# Designing a minibinder against thioredoxin

A tryptophan sits just ahead of the active-site cysteines of thioredoxin, our target, offering a broad aromatic face to a binding partner. Here a 75-residue minibinder is varied against this protein. Every structure and effect described is computed rather than measured.

Target sequence: MSLEVIDFTAAWCGPCKMQKPIIEELEAKYKDTVGFRVIDVDENQEMARQYSIHAIPTIAILKDGEMVSSFVGLTSKDKLETEIEKYL

Starting binder: GDEEEDDGDEAAARRRLARIQRRARRRMRRWLRRNPNATADERTAEYNRIWDRLAGGDPQVDARDYEFMREIRNQ

The two are predicted to dock like this:
């Protein structure tokens, strides 16, 4: 019953900075139904390895703790909304 | 079925990203050999320049190679 969106990011990553406001808009829209996490891969290297993160930003969508979708690179609000709606 | 065509488009984008990644690593390693005294900030700037040149402004490949960036910044 839980849906989560994880934004894997780093401070030096230009497209990650552009991704942040998109994630914030989605968080505001889905605050009652979707959990959002931001993970800095430089501060969380073990998690980056665990989820096989090789490029950033990477947006992962987890349903009940299982990764059901992931997107590598700067990803639009519309694309993320469409994917989130599949699992609500 | 409607989802196989969408998966094909995503797979093509992933292959294009991987190709740019390989080419960027190769060119960056060549640059590092020619610039052994470059600072971490200089290495970051050059890698981003190489990536942008290879991607040609295509948003589908607007990403950064995390593992390689860590490698080149730490020598």

All replacements are in the binder. Each variant is compared with the parent sequence, the best design up to that point.

## Variant 1: L17->V + Y66->D

What do smaller side chains in the first and third helices do?

Result: The pair is expected to enhance affinity and becomes the parent sequence. The starting binder has no reliable docked position. Now D66 lies against target W12, V41 and I56 and hydrogen-bonds to the backbone of A55, while V17 grazes target A55 and V72. D66 makes the closer contacts, but neither replacement is tested alone.

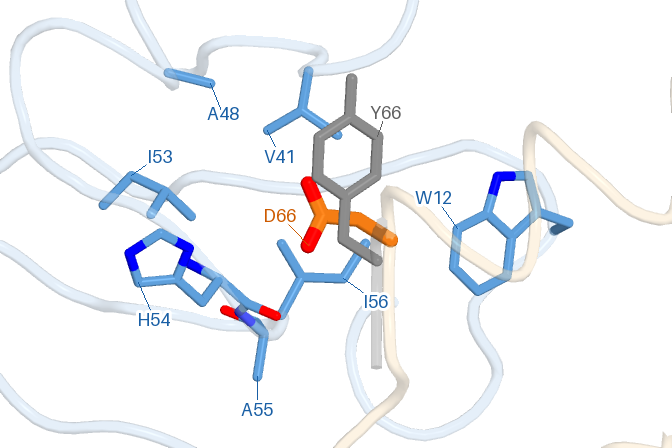
Y66->D near target W12, V41, A55 and I56, with the old side chain gray, the new one orange and target residues blue. Each close-up shows one of several predicted models, with close polar atoms joined by dashes; the text counts only contacts that most of the models share.

## Variant 2: E10->Y + D66->H

What if two acids give way to rings?

Result: Affinity is expected to rise, and both replacements are kept. In helix 1, Y10 gives up the salt bridge to target K79 but rests against K79 and F71. H66 adds packing with target I53, H54 and A55, and its hydrogen bond moves to the I53 backbone. Binder E67 also gains a hydrogen bond to target H54. A small polar ring plausibly suits this mix of nonpolar side chains and exposed backbone.

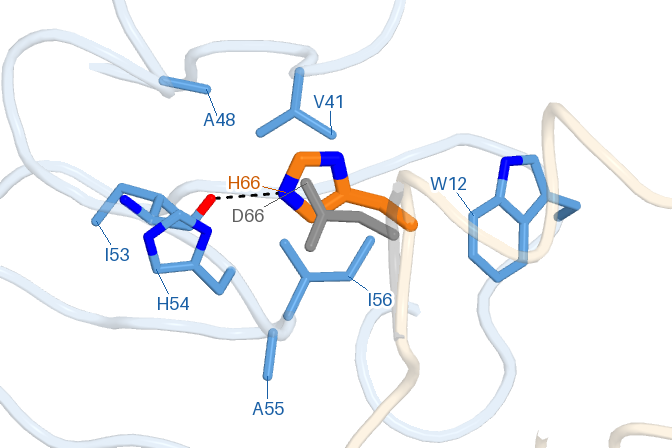
D66->H among target W12, V41, I53, H54, A55 and I56.

## Variant 3: Y10->L + R64->H + E67->R

How does the binder respond to changes at three interface positions?

Result: A large reduction in affinity is expected, so the parent sequence stays. No dependable complex emerges. In the parent, Y10 covers target F71 and K79, E67 hydrogen-bonds to target H54, and loop residue R64 lies across target W12, C13 and P15. Any of the replacements could be responsible.

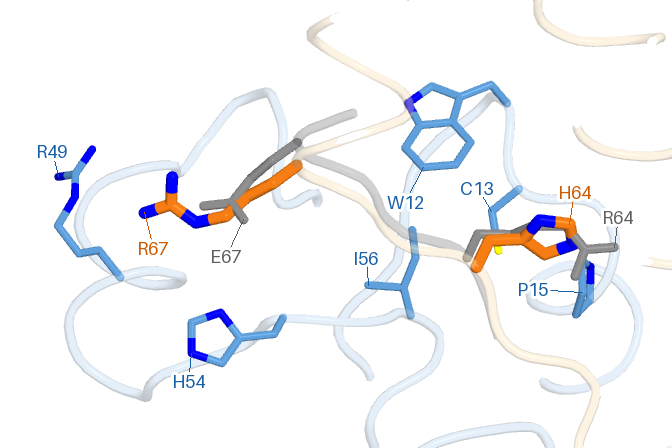
R64->H and E67->R near target W12, C13, P15 and H54.

## Variant 4: A63->H + R64->F

What do neighboring rings in the binder's loop do?

Result: They are expected to reduce affinity sharply and are dropped. The binder no longer docks convincingly. A63 normally sits just clear of target P15, A55, I56, P57, V72 and G73, so histidine may crowd that spot, although F64 could also contribute.

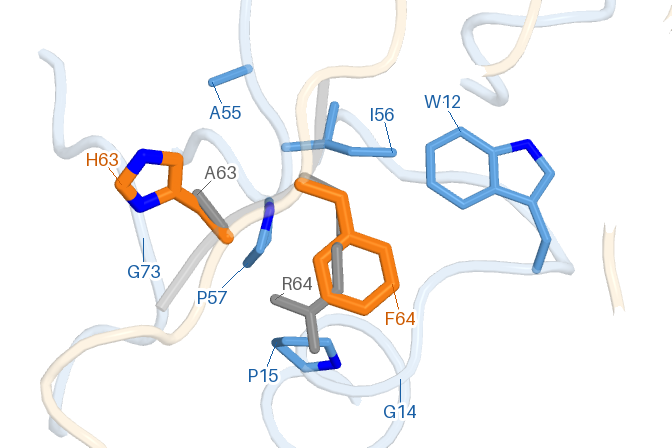
A63->H and R64->F beside target W12, P15, I56, P57 and G73.

## Variant 5: D65->P

What is the effect of proline just before helix 3?

Result: Expected affinity falls, and D65 stays. Either residue only brushes the target near H54. Around it, binder H66 gains a backbone hydrogen bond with target H54, R70 bonds to the target V41 backbone, and R73 reaches target W12. However, H66 leaves target A55, and binder Q21 loses its bond to the H54 backbone. These mixed changes do not clearly explain the decline.

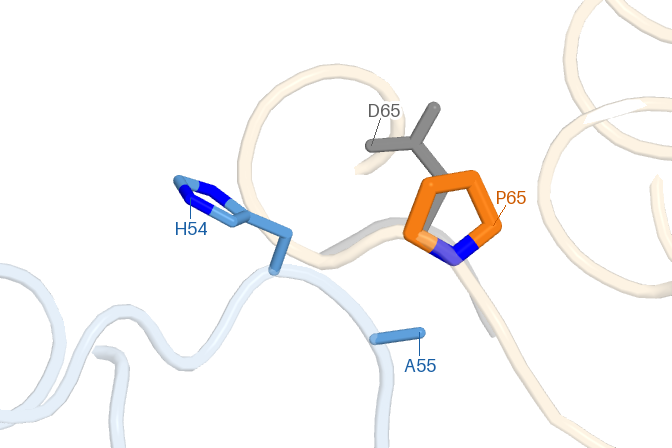
D65->P beside target H54 and A55.

## Variant 6: D62->N + R64->M

What happens when two loop charges are removed?

Result: The pair is expected to reduce affinity greatly and is set aside. In the parent, D62 lies on target P15, and positions 62 and 64 make backbone hydrogen bonds with target L74 and I56, respectively. Both new residues could keep such bonds, yet no reliable binding position appears.

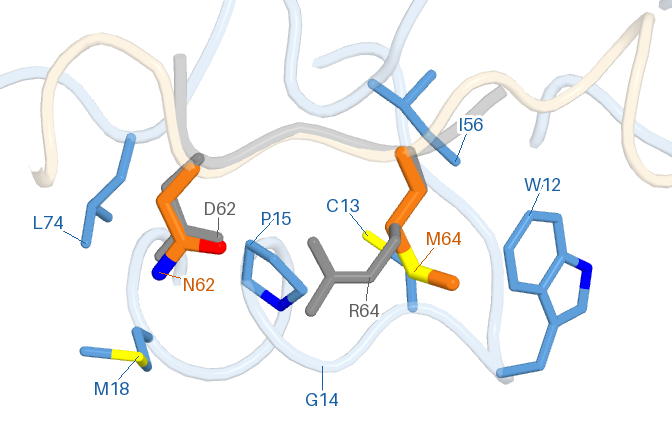
D62->N and R64->M near target W12, C13, P15, I56 and L74.

## Variant 7: A13->M + R64->M

How do methionines in helix 1 and the loop fare together?

Result: Much lower affinity is expected, and the parent sequence stands. Binder A13 has no lasting target contact to lose, whereas R64 covers target W12, C13 and P15. The variant's placement is too uncertain to show what either methionine does.

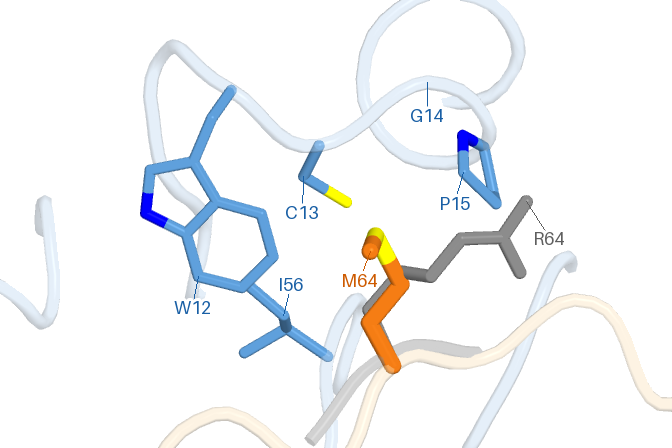
R64->M near target W12, C13, P15 and I56.

## Variant 8: A63->S + R70->F

What follows from a loop hydroxyl and an aromatic ring in helix 3?

Result: Affinity is expected to drop steeply, so neither is kept. The model finds no convincing complex. Phenylalanine cannot reproduce the salt bridge that R70 makes with target D42 while lying against Q45, and serine brings polarity into the largely nonpolar surroundings of position 63. Either might matter.

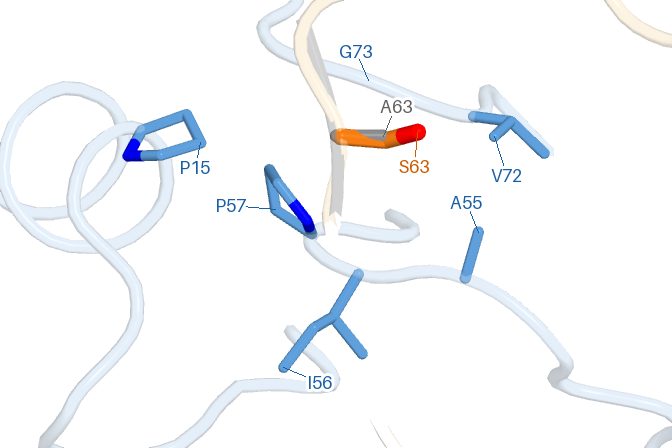
A63->S among target P15, A55, I56, P57, V72 and G73.

## Variant 9: R64->M

What does this replacement do alone?

Result: It is expected to reduce affinity severely and is not retained. Docking is again unreliable, so R64->M could by itself account for variants 6 and 7. In this parent sequence, methionine does not stand in for arginine over target W12, C13 and P15, for reasons the contacts leave open.

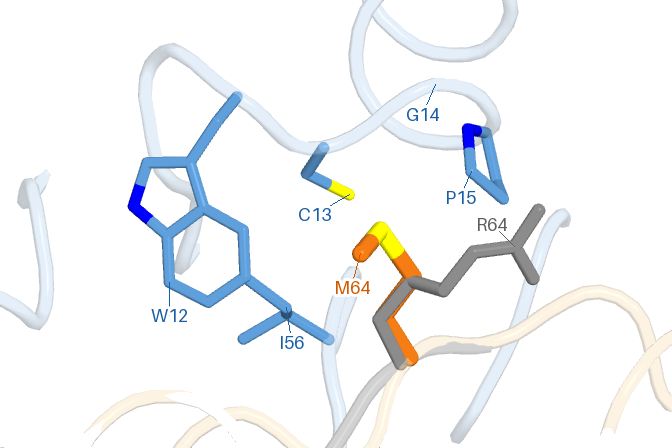
R64->M with target W12, C13, G14, P15 and I56.

## Variant 10: W51->Q + D62->N + R64->M

What if a replacement in helix 2 joins the loop pair?

Result: The trio is expected to enhance affinity greatly and becomes the parent sequence. N62 and M64 keep their predecessors' packing and backbone bonds. Binder N48 gains hydrogen bonds to the backbone of target W12 and G14, and binder P59 meets target L74. The Q21 bond to target H54 and H66 packing on target A55 disappear.

Only W51->Q separates this from variant 6, so it makes the difference in this background. Neither W51 nor Q51 steadily touches the target, which suggests an indirect effect, perhaps on how helix 2 and the loop settle.

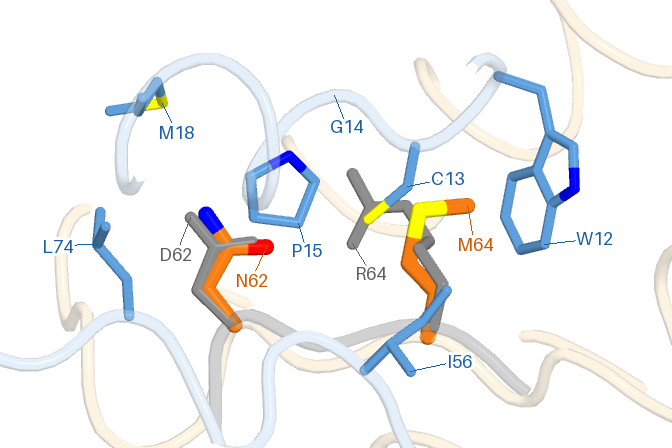
D62->N and R64->M beside target W12, C13, G14, P15, I56 and L74.

## Variant 11: N48->F + H66->M

What do nonpolar side chains do at two hydrogen-bonding positions?

Result: A major loss of affinity is expected, and the parent sequence remains. No trustworthy arrangement is found. Neither new side chain can supply the old bonds to the target backbone, from N48 to W12 and G14 or from H66 to I53, which may explain the loss.

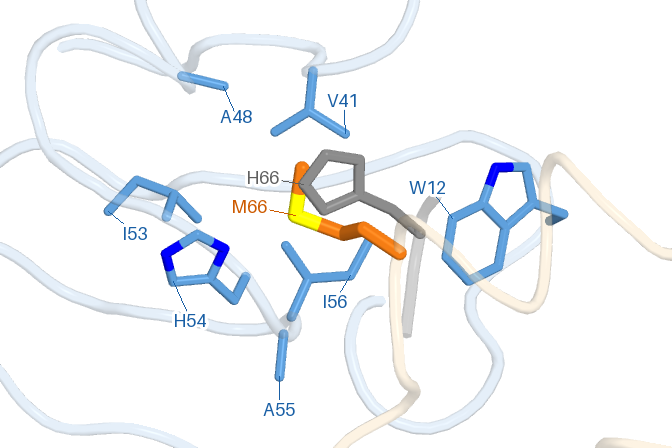
H66->M among target W12, V41, I53, H54 and I56.

## Variant 12: Q21->H + N62->Y + M69->L

How does this set, spanning helix 1, the loop and helix 3, compare?

Result: It is expected to reduce affinity and is discarded. H21 presses on target A55, which Q21 only skims. Y62 keeps the old contacts and adds target M18, L69 replaces M69 on target W12, and binder Y10 reaches target S70. Binder E67, however, loses its hydrogen bond to target H54. More packing does not guarantee a better prediction.

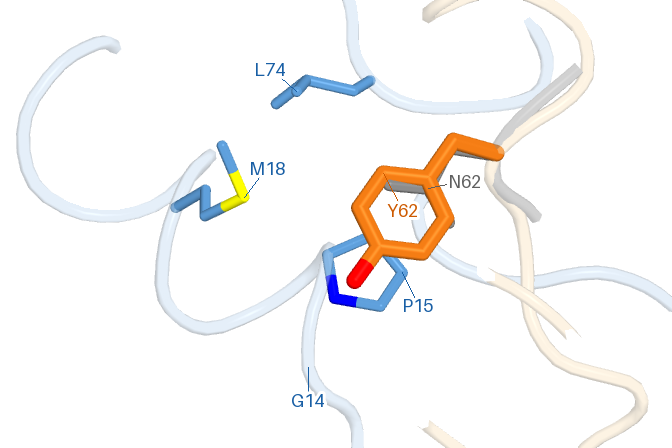
N62->Y near target P15, M18 and L74.

## Variant 13: R14->L

What does leucine do on helix 1, facing a target strand?

Result: Leucine is expected to enhance affinity and enters the parent sequence. R14 hydrogen-bonds to target S70, whereas L14 nestles against target V72. Binder Y10 also gains packing on S70 and V72, although N62 loses its backbone bond with target L74. Covering the nonpolar valine seems to be worth more than the lost bonds.

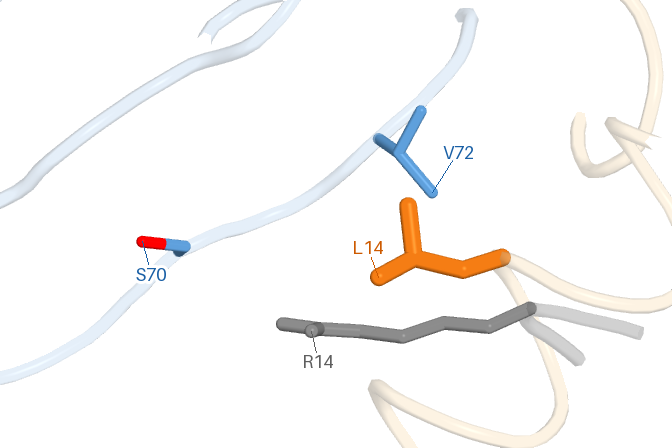
R14->L beside target S70 and V72.

## Variant 14: V17->L + D65->P

What happens when the original leucine returns alongside a loop proline?

Result: Expected affinity improves, and both replacements carry forward. L17 loses the contact V17 has with target V72, and P65 only grazes target H54 and A55. Binder Y10 exchanges its packing for a hydrogen bond to the V72 backbone, binder V61 settles on V72, and N62 regains its bond with target L74. Since D65->P alone is unfavorable in variant 5, either L17 or the altered parent presumably changes the balance.

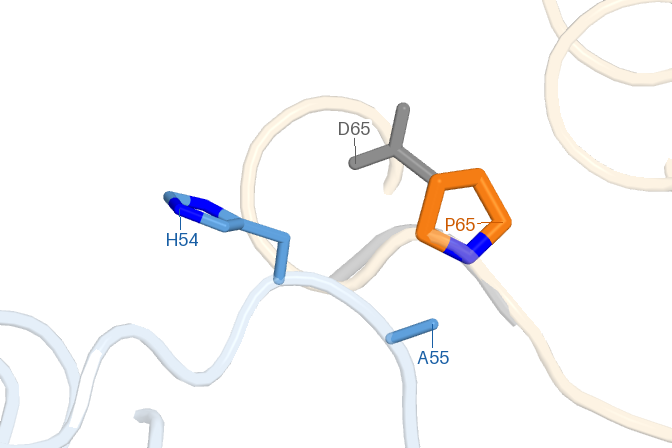
D65->P next to target H54 and A55.

## Variant 15: Y10->F + A63->V

What comes of removing a hydroxyl and enlarging a loop residue?

Result: Together they are expected to reduce affinity substantially, so neither stays. F10 lacks the hydroxyl for bonding to the target V72 backbone and has no steady contact. V63 packs against target A55 and V72, but binder L14 and V61 both leave V72. The larger residue may displace them, though the two effects cannot be separated.

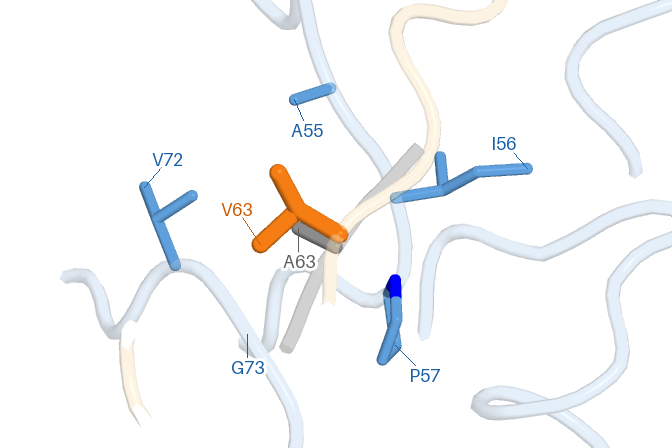
A63->V among target A55, I56, P57, V72 and G73.

## Variant 16: V61->I + A63->I + H66->F

What does extra hydrophobic bulk in the loop and helix 3 do?

Result: Affinity is expected to fall markedly, and the parent sequence holds. The binder finds no reliable position. Isoleucines may crowd the area around target V72, which V61 already contacts and A63 skims, while F66 cannot make histidine's side-chain bond to the target I53 backbone.

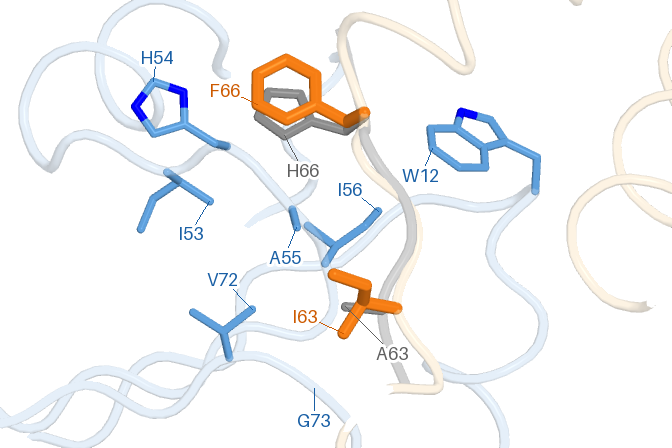
A63->I and H66->F near target W12, I53, H54, I56 and V72.

## Variant 17: Y10->E + P65->D + H66->Y

How do three starting residues behave in the current parent?

Result: These reversions are expected to reduce affinity heavily and are not kept. E10 trades the bond to target V72 for a salt bridge with K79, while D65 remains peripheral. Y66 keeps the backbone bond with target H54 and hydrogen-bonds to V41, but stops packing on W12, I53, H54 and I56. Binder R70 loses target D42 and Q45, and V61 loses target V72. Gains by binder T44 and N48 around target W12 apparently do not compensate.

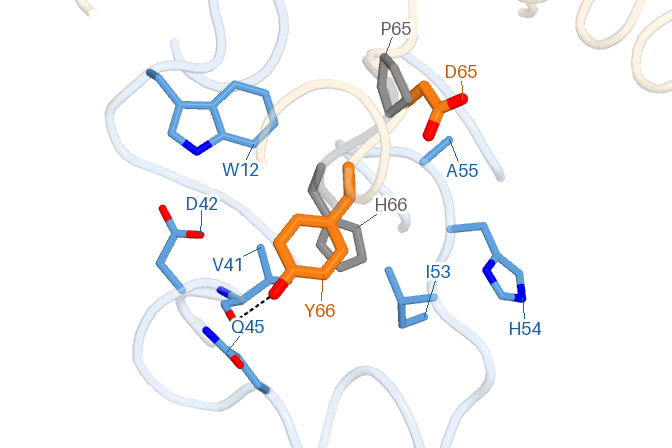
H66->Y and P65->D near target W12, V41, I53, H54 and A55.

## Variant 18: N62->H

What does histidine do at this loop position?

Result: Expected affinity is essentially unchanged, and N62 stays. H62 likewise rests on target P15 and makes the backbone hydrogen bond with target L74. That bond needs no particular side chain, which may explain the tolerance.

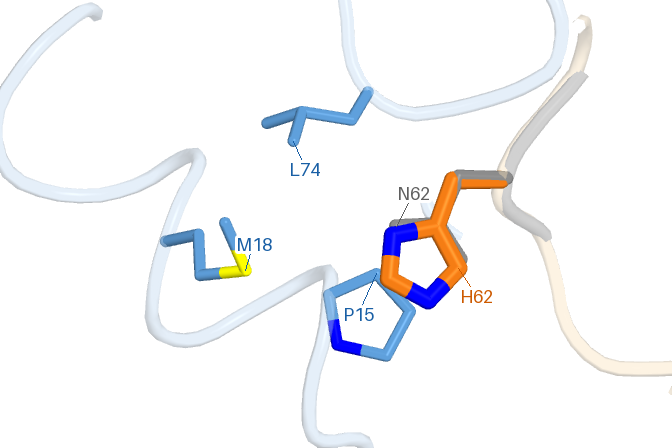
N62->H beside target P15, M18 and L74.

## Variant 19: M69->K

What if a helix 3 methionine becomes a charged residue of similar length?

Result: Lysine is expected to reduce affinity drastically and is not adopted. M69 lies against target W12, and the variant has no dependable docked position. This isolated replacement suggests that the spot beside the tryptophan prefers a nonpolar side chain.

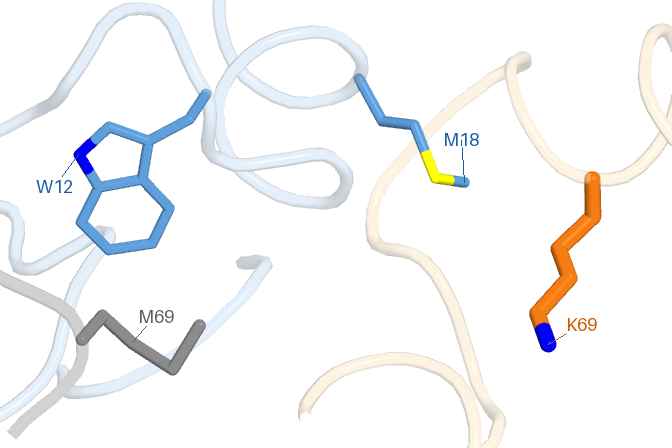
M69->K, overlaid on the parent's bound position, near target W12 and M18.

## The final design

Variant 14 is the best overall, with a confidently modelled interface and much higher expected affinity than the starting binder.

Final binder: GDEEEDDGDYAAALRRLARIQRRARRRMRRWLRRNPNATADERTAEYNRIQDRLAGGDPQVNAMPHEFMREIRNQ

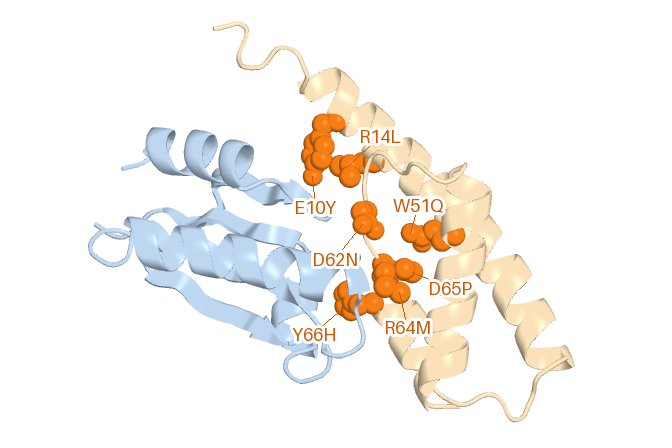
The whole final complex, with the target pale blue, the binder pale orange and side chains that differ from the start as orange spheres.

## What thioredoxin wants from a binder

The predictions favor surrounding target W12 with binder M64, H66, M69 and R73. Methionine suits position 69, and a small hydrogen-bonding ring suits position 66, which also reaches target V41, I53, H54 and I56. M64 fares well only in designs that also carry Q51, away from the interface.

At target V72, they favor nonpolar L14 and V61, with Y10 hydrogen-bonding to the backbone. Loop positions 62 and 64 pair their backbones with target L74 and I56, and position 62 accepts asparagine or histidine. At the polar edge, E67 meets target H54, and R70 meets target D42 and Q45.

The clearest thing to avoid is lysine at 69. The predictions also disfavor anything larger than alanine at 63, methionine or larger rings at 66, and giving up Y10 or R70, although that evidence comes from combined replacements.